Student: The target is a recombinase domain-containing protein from unclassified Caldilineaceae, possibly just one domain of it: MRTFDSQPSEYGQVPEVSHADRVRAALRMRSWQLKTYAQAAGQLNAAGILTATGKQWTAGNLRAYTRRHGIPRHECLDHPPPLWDGSPERALENTPSYEAIVRCIEHGSLAQHAALRQRIRREPAVRTLVRRVSEDNLNHPYDAFSYGFWFQYAKHA

The starting binder is a 66-residue minibinder: MEKRRKFLLLFVKSMEEWIRRKLERDLESGRLTEEEVERQRESEKEKLEDMVEEELEEIEEEEEEQ

Here is the predicted structure of the unmutated complex.
Amino acid sequence: MRTFDSQPSEYGQVPEVSHADRVRAALRMRSWQLKTYAQAAGQLNAAGILTATGKQWTAGNLRAYTRRHGIPRHECLDHPPPLWDGSPERALENTPSYEAIVRCIEHGSLAQHAALRQRIRREPAVRTLVRRVSEDNLNHPYDAFSYGFWFQYAKHA
Amino acid sequence: MEKRRKFLLLFVKSMEEWIRRKLERDLESGRLTEEEVERQRESEKEKLEDMVEEELEEIEEEEEEQ
Repeated sequence: MRTFDSQPSEYGQVPEVSHADRVRAALRMRSWQLKTYAQAAGQLNAAGILTATGKQWTAGNLRAYTRRHGIPRHECLDHPPPLWDGSPERALENTPSYEAIVRCIEHGSLAQHAALRQRIRREPAVRTLVRRVSEDNLNHPYDAFSYGFWFQYAKHA
Repeated sequence: MEKRRKFLLLFVKSMEEWIRRKLERDLESGRLTEEEVERQRESEKEKLEDMVEEELEEIEEEEEEQ
């Protein structure tokens, strides 16, 4: 909301809540980081929170929508393999960021953890990055257990 | 490849503990009810079992090729 001073708000009213903001809030309220896209889509549909055109959510269109509108659940939570939406032919183009690995380890679904495990086995660049991310966070106040596992796994894989 | 079975078992144990801790935090914070935790636990268990079965089959196929 950037109604500074003059134009938008001098004749306007309270700032609008965009459809994207309503979806973001609804997803947070339902703890969607603990659910698949299909489960999250089903819960939005059941609550009557539909697409901008009044249609039902699917796993696919919810995923596309949240990506397009900057509603990151966590990049590590995308399904199915590979973890970051890359095909095998595009694995190099989809190397995960440091932050994506942090989100996966701390908040990822089981499927995302399984995908990360497979990428560590197959892709030295991902293995090296996971080792570094994990080593940097071995003293994490809540997730040291997880970072310890991933550090050992990436180191010895 | 025998190490692959060992690492698979370690991964499974780690994921069981990760799931347990994550659901415990969600219950304590009020993000999930006890019913939602139970449903999610069973769902995650099934996914984990499916993943393990697929990898064990892959491991056996690779060993038979030797």

Where do they meet?

Tutor: The binder's first helix lies against a largely helical target surface that includes Leu110, His113, Phe145, Phe149 and Tyr153. Its second helix reaches target Leu110, Arg117 and Gln118. All structures and binding effects here are computed predictions, not measurements.

Student: The first step makes K22R and K47L. Binder Lys22 has no steady contact, and Lys47 grazes target Thr36 and Leu110. Should this variant bind worse than the start?

Tutor: No, it is predicted to bind better and becomes the running best. Arg22 hydrogen-bonds to the backbone of target Gly108, and Leu47 packs against target Arg73 and Leu110. Longer reach and added hydrophobic contact may both help.

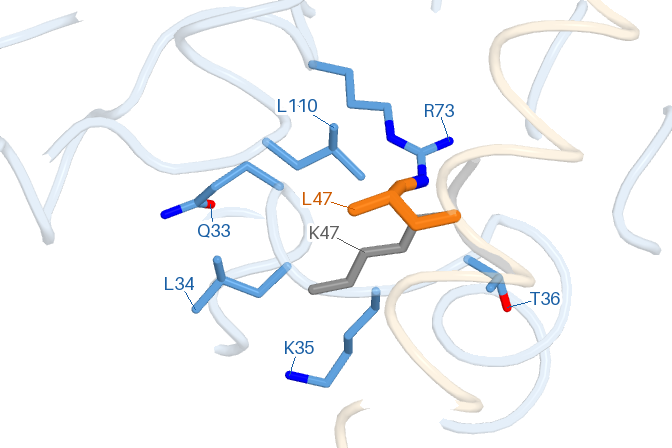
K47L near target Thr36, Arg73 and Leu110, with the old side chain gray, the new one orange and target residues blue. Dashes in these pictures mark polar contacts in a single prediction; the discussion ignores those that don't recur across predictions.

Student: Binder Lys3 and Arg22 hydrogen-bond to the backbones of target His156 and Gly108, respectively. Would K3S with R22G be a step backward?

Tutor: Yes, predicted binding worsens greatly, and no reliable pose emerges. Both bonds probably need long side chains, and glycine may also loosen the helix.

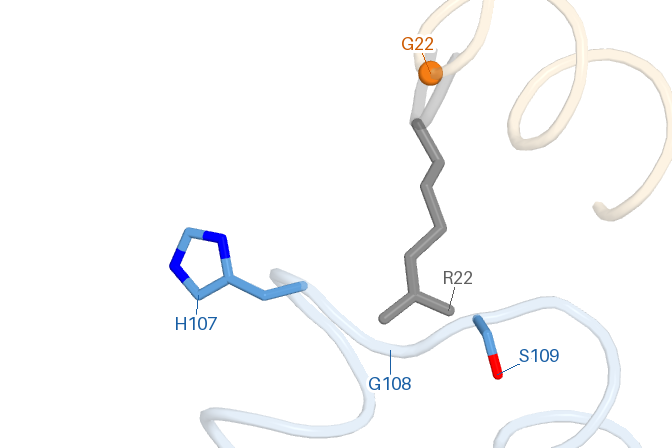
R22G near target His107, Gly108 and Ser109.

Student: Binder Glu46 rests on target Thr36, and Leu48 on target Leu110. Do E46D and L48V compromise recognition?

Tutor: Yes, severely in the prediction, which leaves the binder's placement uncertain. Both replacements are shorter and less favorable in helices, so either could be responsible.

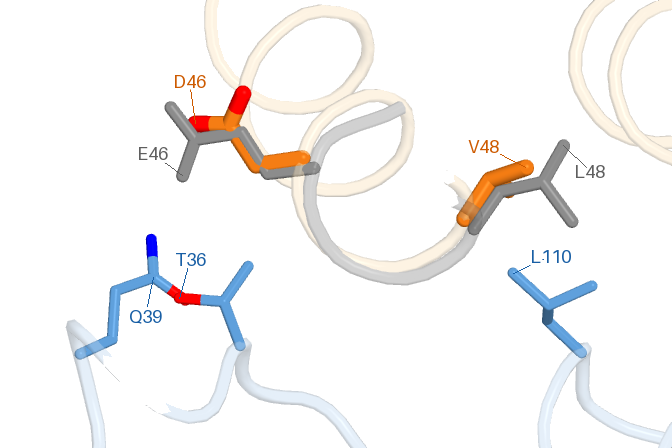
E46D and L48V near target Thr36, Gln39 and Leu110.

Student: Next, E46K and E58Q change that same Glu46 and binder Glu58, which brushes target Arg67. True or false: this would outperform the running best.

Tutor: False, it is expected to underperform badly, with no dependable pose. Removing negative charge may be costly beside this arginine-rich part of the target.

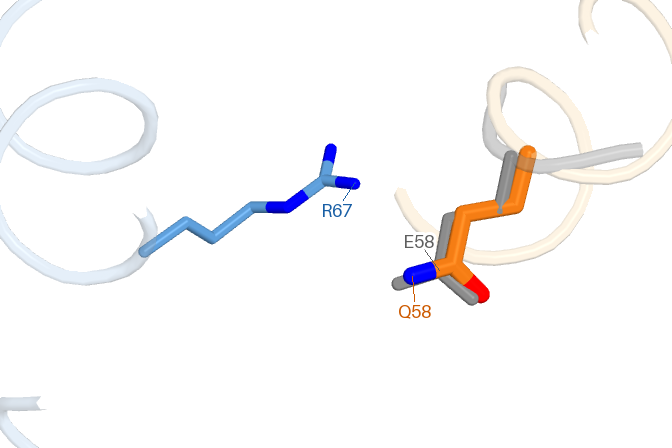
E58Q beside target Arg67.

Student: Binder Phe11 nestles among target His113, Ala114, Arg117, Phe149 and Trp150, while Glu53 just reaches target Arg63. Tell me if F11M with E53Q compromises binding.

Tutor: Yes, modelled binding falls sharply and the pose is unresolved. Methionine may fill that pocket less well than a flat ring, though the lost charge could also matter.

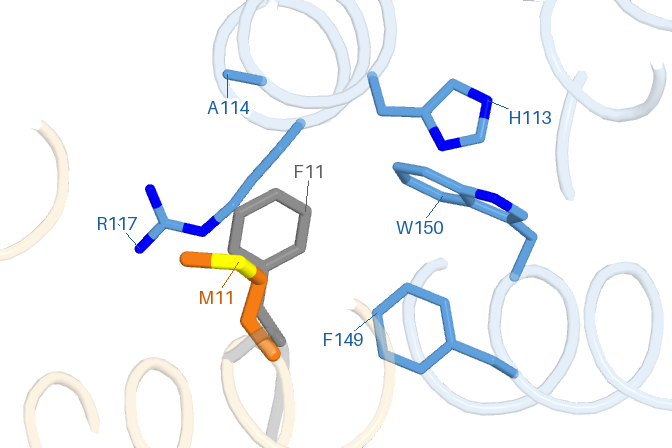
F11M among target His113, Ala114, Arg117, Phe149 and Trp150.

Student: Binder Glu54 hydrogen-bonds to target Tyr37. Glu55 forms salt bridges with target Arg117 and Arg121 and a hydrogen bond with Gln118. Should E54P with E55R bind worse?

Tutor: Yes, far worse by prediction, without a trustworthy pose. Proline probably disrupts the helix, and Arg55 would bring positive charge toward the target's arginines.

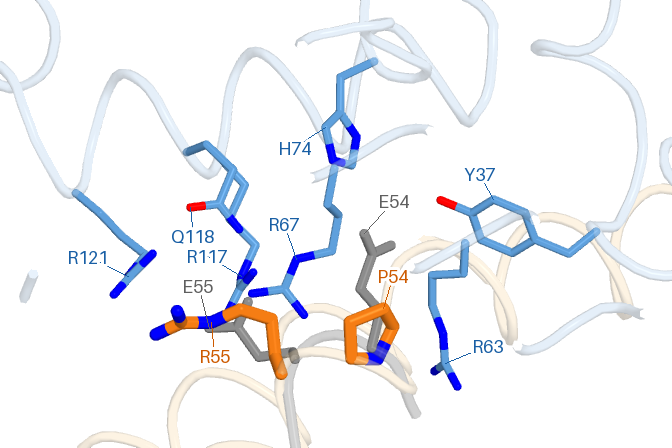
E54P and E55R near target Tyr37, Arg117, Gln118 and Arg121.

Student: Would L47E with E55Y be a step backward? It changes Glu55 again, plus binder Leu47, which leans on target Arg73 and Leu110.

Tutor: Yes, a long one in the calculation, and no convincing arrangement appears. Tyrosine cannot keep the salt bridges, and glutamate likely suits target Leu110 poorly.

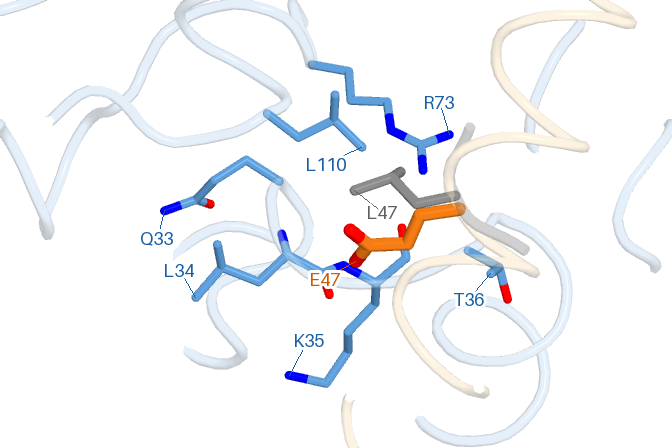
L47E near target Thr36, Arg73 and Leu110.

Student: Does F11W with L47E, altering the binder's pocket residue and that same leucine, compromise recognition?

Tutor: Yes, predicted recognition suffers heavily, and the placement is again unclear. Tryptophan may be too bulky, but the accompanying L47E prevents a verdict on it alone.

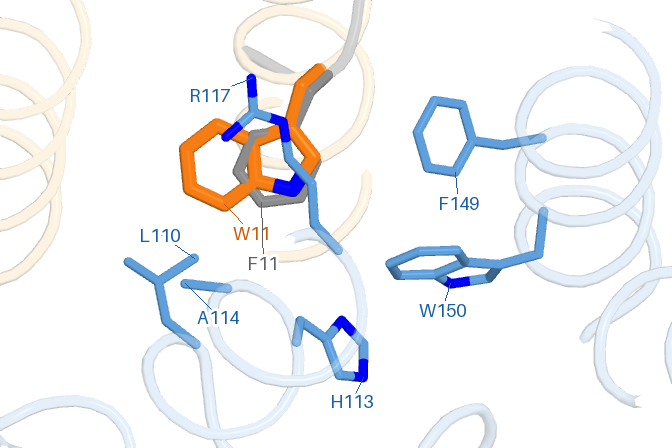
F11W among target His113, Arg117, Phe149 and Trp150.

Student: Now L47Q alone, at the contact with target Arg73 and Leu110. True or false: it would outperform the running best.

Tutor: False, it is predicted to underperform. Gln47 only skims target Leu110, and binder Met51 loses its contact with target Ala111. This suggests that position 47 benefits from a hydrophobic side chain.

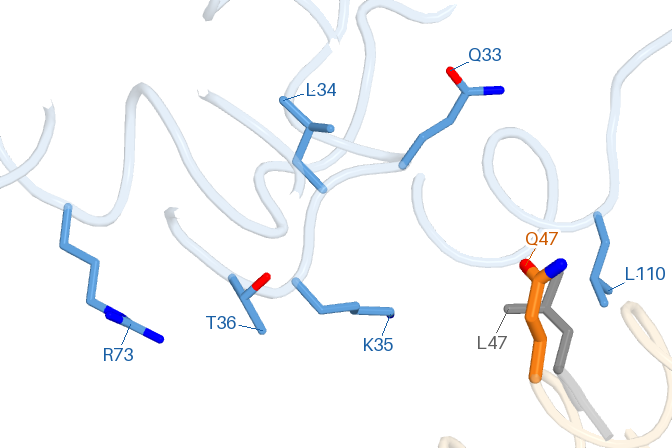
L47Q near target Thr36, Arg73 and Leu110.

Student: Tell me if F11D alone, in the pocket by target Phe149 and Trp150, compromises binding.

Tutor: Yes, computed binding drops steeply, with no credible pose. Aspartate would leave much of the pocket empty and bury a charge, so the phenylalanine appears to be an anchor.

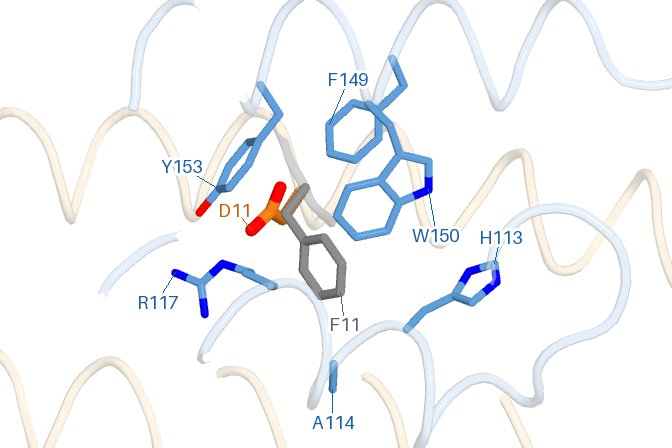
F11D among target His113, Arg117, Phe149, Trp150 and Tyr153.

Student: Binder Phe7 lies against target Tyr153, His156 and Ala157. Should F7M bind worse than the running best?

Tutor: No, it is predicted to bind far better and becomes the running best. Met7 still touches target Tyr153 and His156, and binder Trp18 gains contact with target Leu110. A flexible side chain may let the helix settle more snugly, though the contacts hardly explain so large a gain.

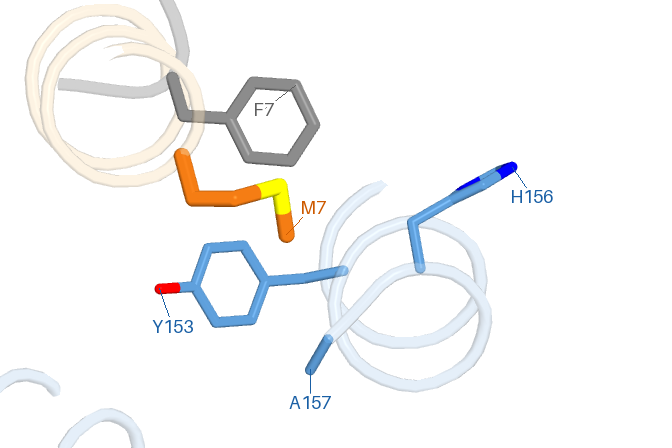
F7M beside target Tyr153, His156 and Ala157.

Student: In that design, binder Trp18 covers target Gly108, Ser109, Leu110 and His113, and Leu47 touches target Thr36 and Leu110. Would W18F with L47D be a step backward?

Tutor: Yes, modelled binding worsens. Phe18 keeps only target His113, Asp47 scarcely reaches target Leu110, and binder Met15 loses target Phe149. Both replacements seem to thin the packing around Leu110.

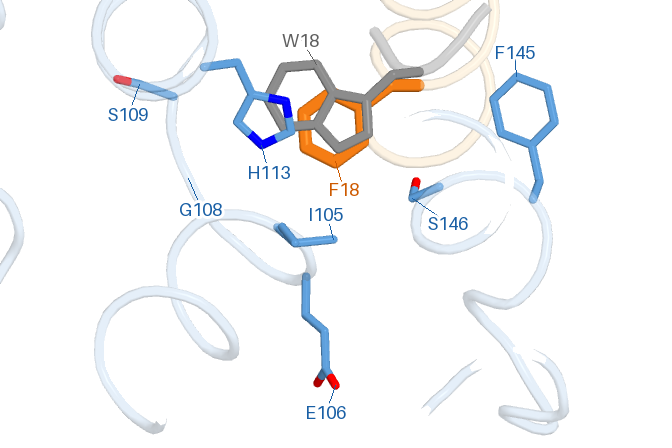
W18F near target Gly108, Ser109 and His113.

Student: Binder Glu44 sits against target Leu110, and Glu46 against target Thr36. Do E44Y and E46R compromise recognition?

Tutor: Yes, predicted recognition is much poorer. The new residues keep those partners, and binder Glu55 gains a salt bridge with target Arg121. However, binder Met15 loses target Phe149, and binder Leu48 loses target Leu110. Added bulk or altered charge may shift the helices.

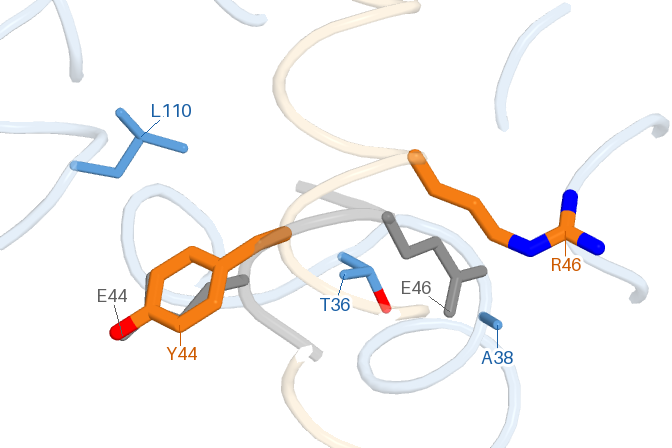
E44Y and E46R near target Thr36, Ala38 and Leu110.

Student: Binder Arg4 presses against target Arg121 despite their like charges, and Glu53 now forms a salt bridge with target Arg63. True or false: R4W with E53Y would outperform the running best.

Tutor: False, it is expected to fall far short. Trp4 packs on target Arg121 and Ala157, binder Lys3 gains contact with Ala157, and binder Glu55 pairs with Arg121. Tyr53, though, has no steady partner. The lost salt bridge may outweigh those gains, but neither replacement is tested alone.

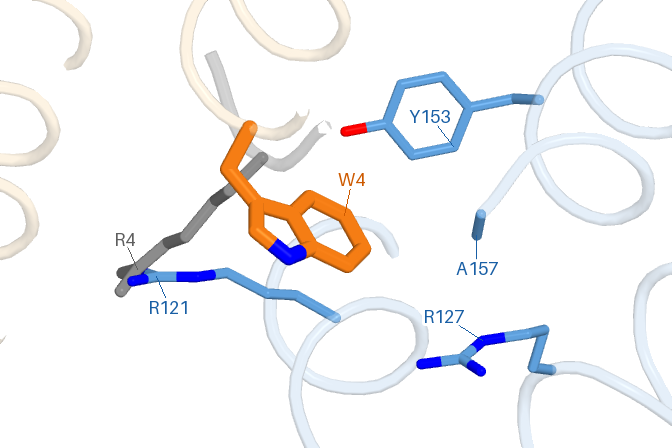
R4W near target Arg121, Tyr153 and Ala157.

Student: L47Q returns, now with Met7 present and Leu47 touching target Thr36 and Leu110. Tell me if it compromises binding.

Tutor: Yes, predicted binding weakens again. Gln47 packs against target Lys35 and Leu110, while binder Arg22 loses its bond to target Gly108. Even when it keeps contact, a polar side chain seems a poorer partner here.

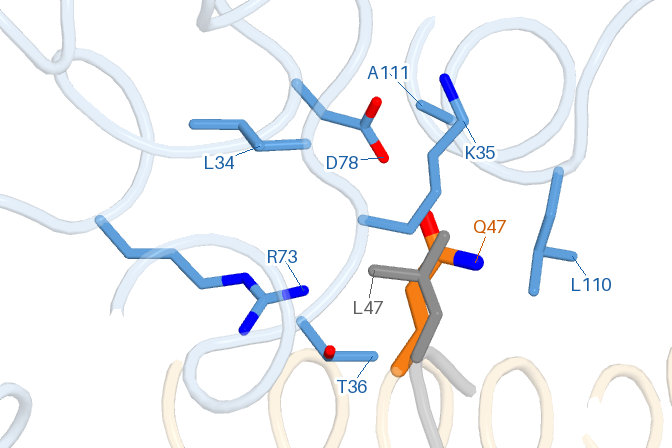
L47Q near target Lys35, Thr36 and Leu110.

Student: Binder Leu10 lightly touches target Phe149, and Arg39 has no steady contact. Should L10I with R39E bind worse than the running best?

Tutor: No, it is predicted to bind better, so both are kept. Ile10 packs against target Tyr153, which also gains contact with binder Phe11 and a backbone hydrogen bond with binder Met7. Glu39 has no steady partner. Tighter packing is a plausible reason, but the charge reversal could contribute too.

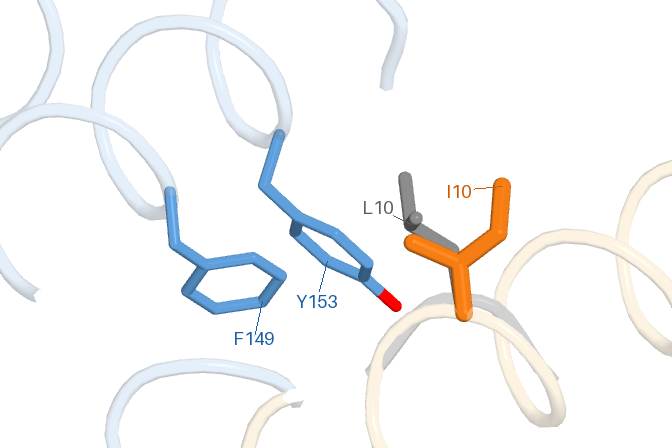
L10I beside target Phe149 and Tyr153.

Student: Which design is best overall?

Tutor: This last one, carrying F7M, L10I, K22R, R39E and K47L. It has a confidently modelled interface and is predicted to bind far better than the start: MEKRRKMLLIFVKSMEEWIRRRLERDLESGRLTEEEVEEQRESEKELLEDMVEEELEEIEEEEEEQ

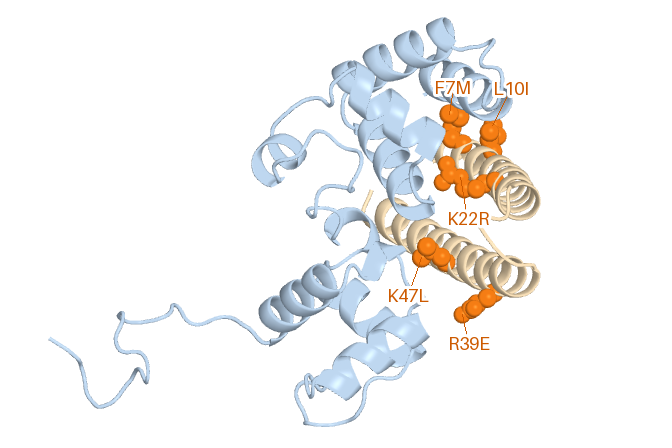
The final complex, with the target pale blue, the binder pale orange and side chains that differ from the start as orange spheres.

Student: So what does this target want from a binder?

Tutor: The predictions favor a hydrophobic core with charged edges. On the binder's first helix, Phe11 fills the pocket by target Phe149 and Trp150, and flexible Met7 lies against target Tyr153, joined by Ile10. Binder Met15, Trp18, Leu47, Leu48 and Met51 surround target Leu110, and Arg22 reaches the backbone of target Gly108.

They also favor acidic residues along the second helix: binder Glu53 facing target Arg63, Glu54 facing target Arg73, and Glu55 facing target Arg117. That evidence is less direct, since these positions change only in paired replacements.

The clearest things to avoid are aspartate at binder position 11 and polar side chains at 47. The paired steps also caution against shrinking Trp18 or Leu48, putting glycine or proline in the helices, and removing negative charge near the target's arginines.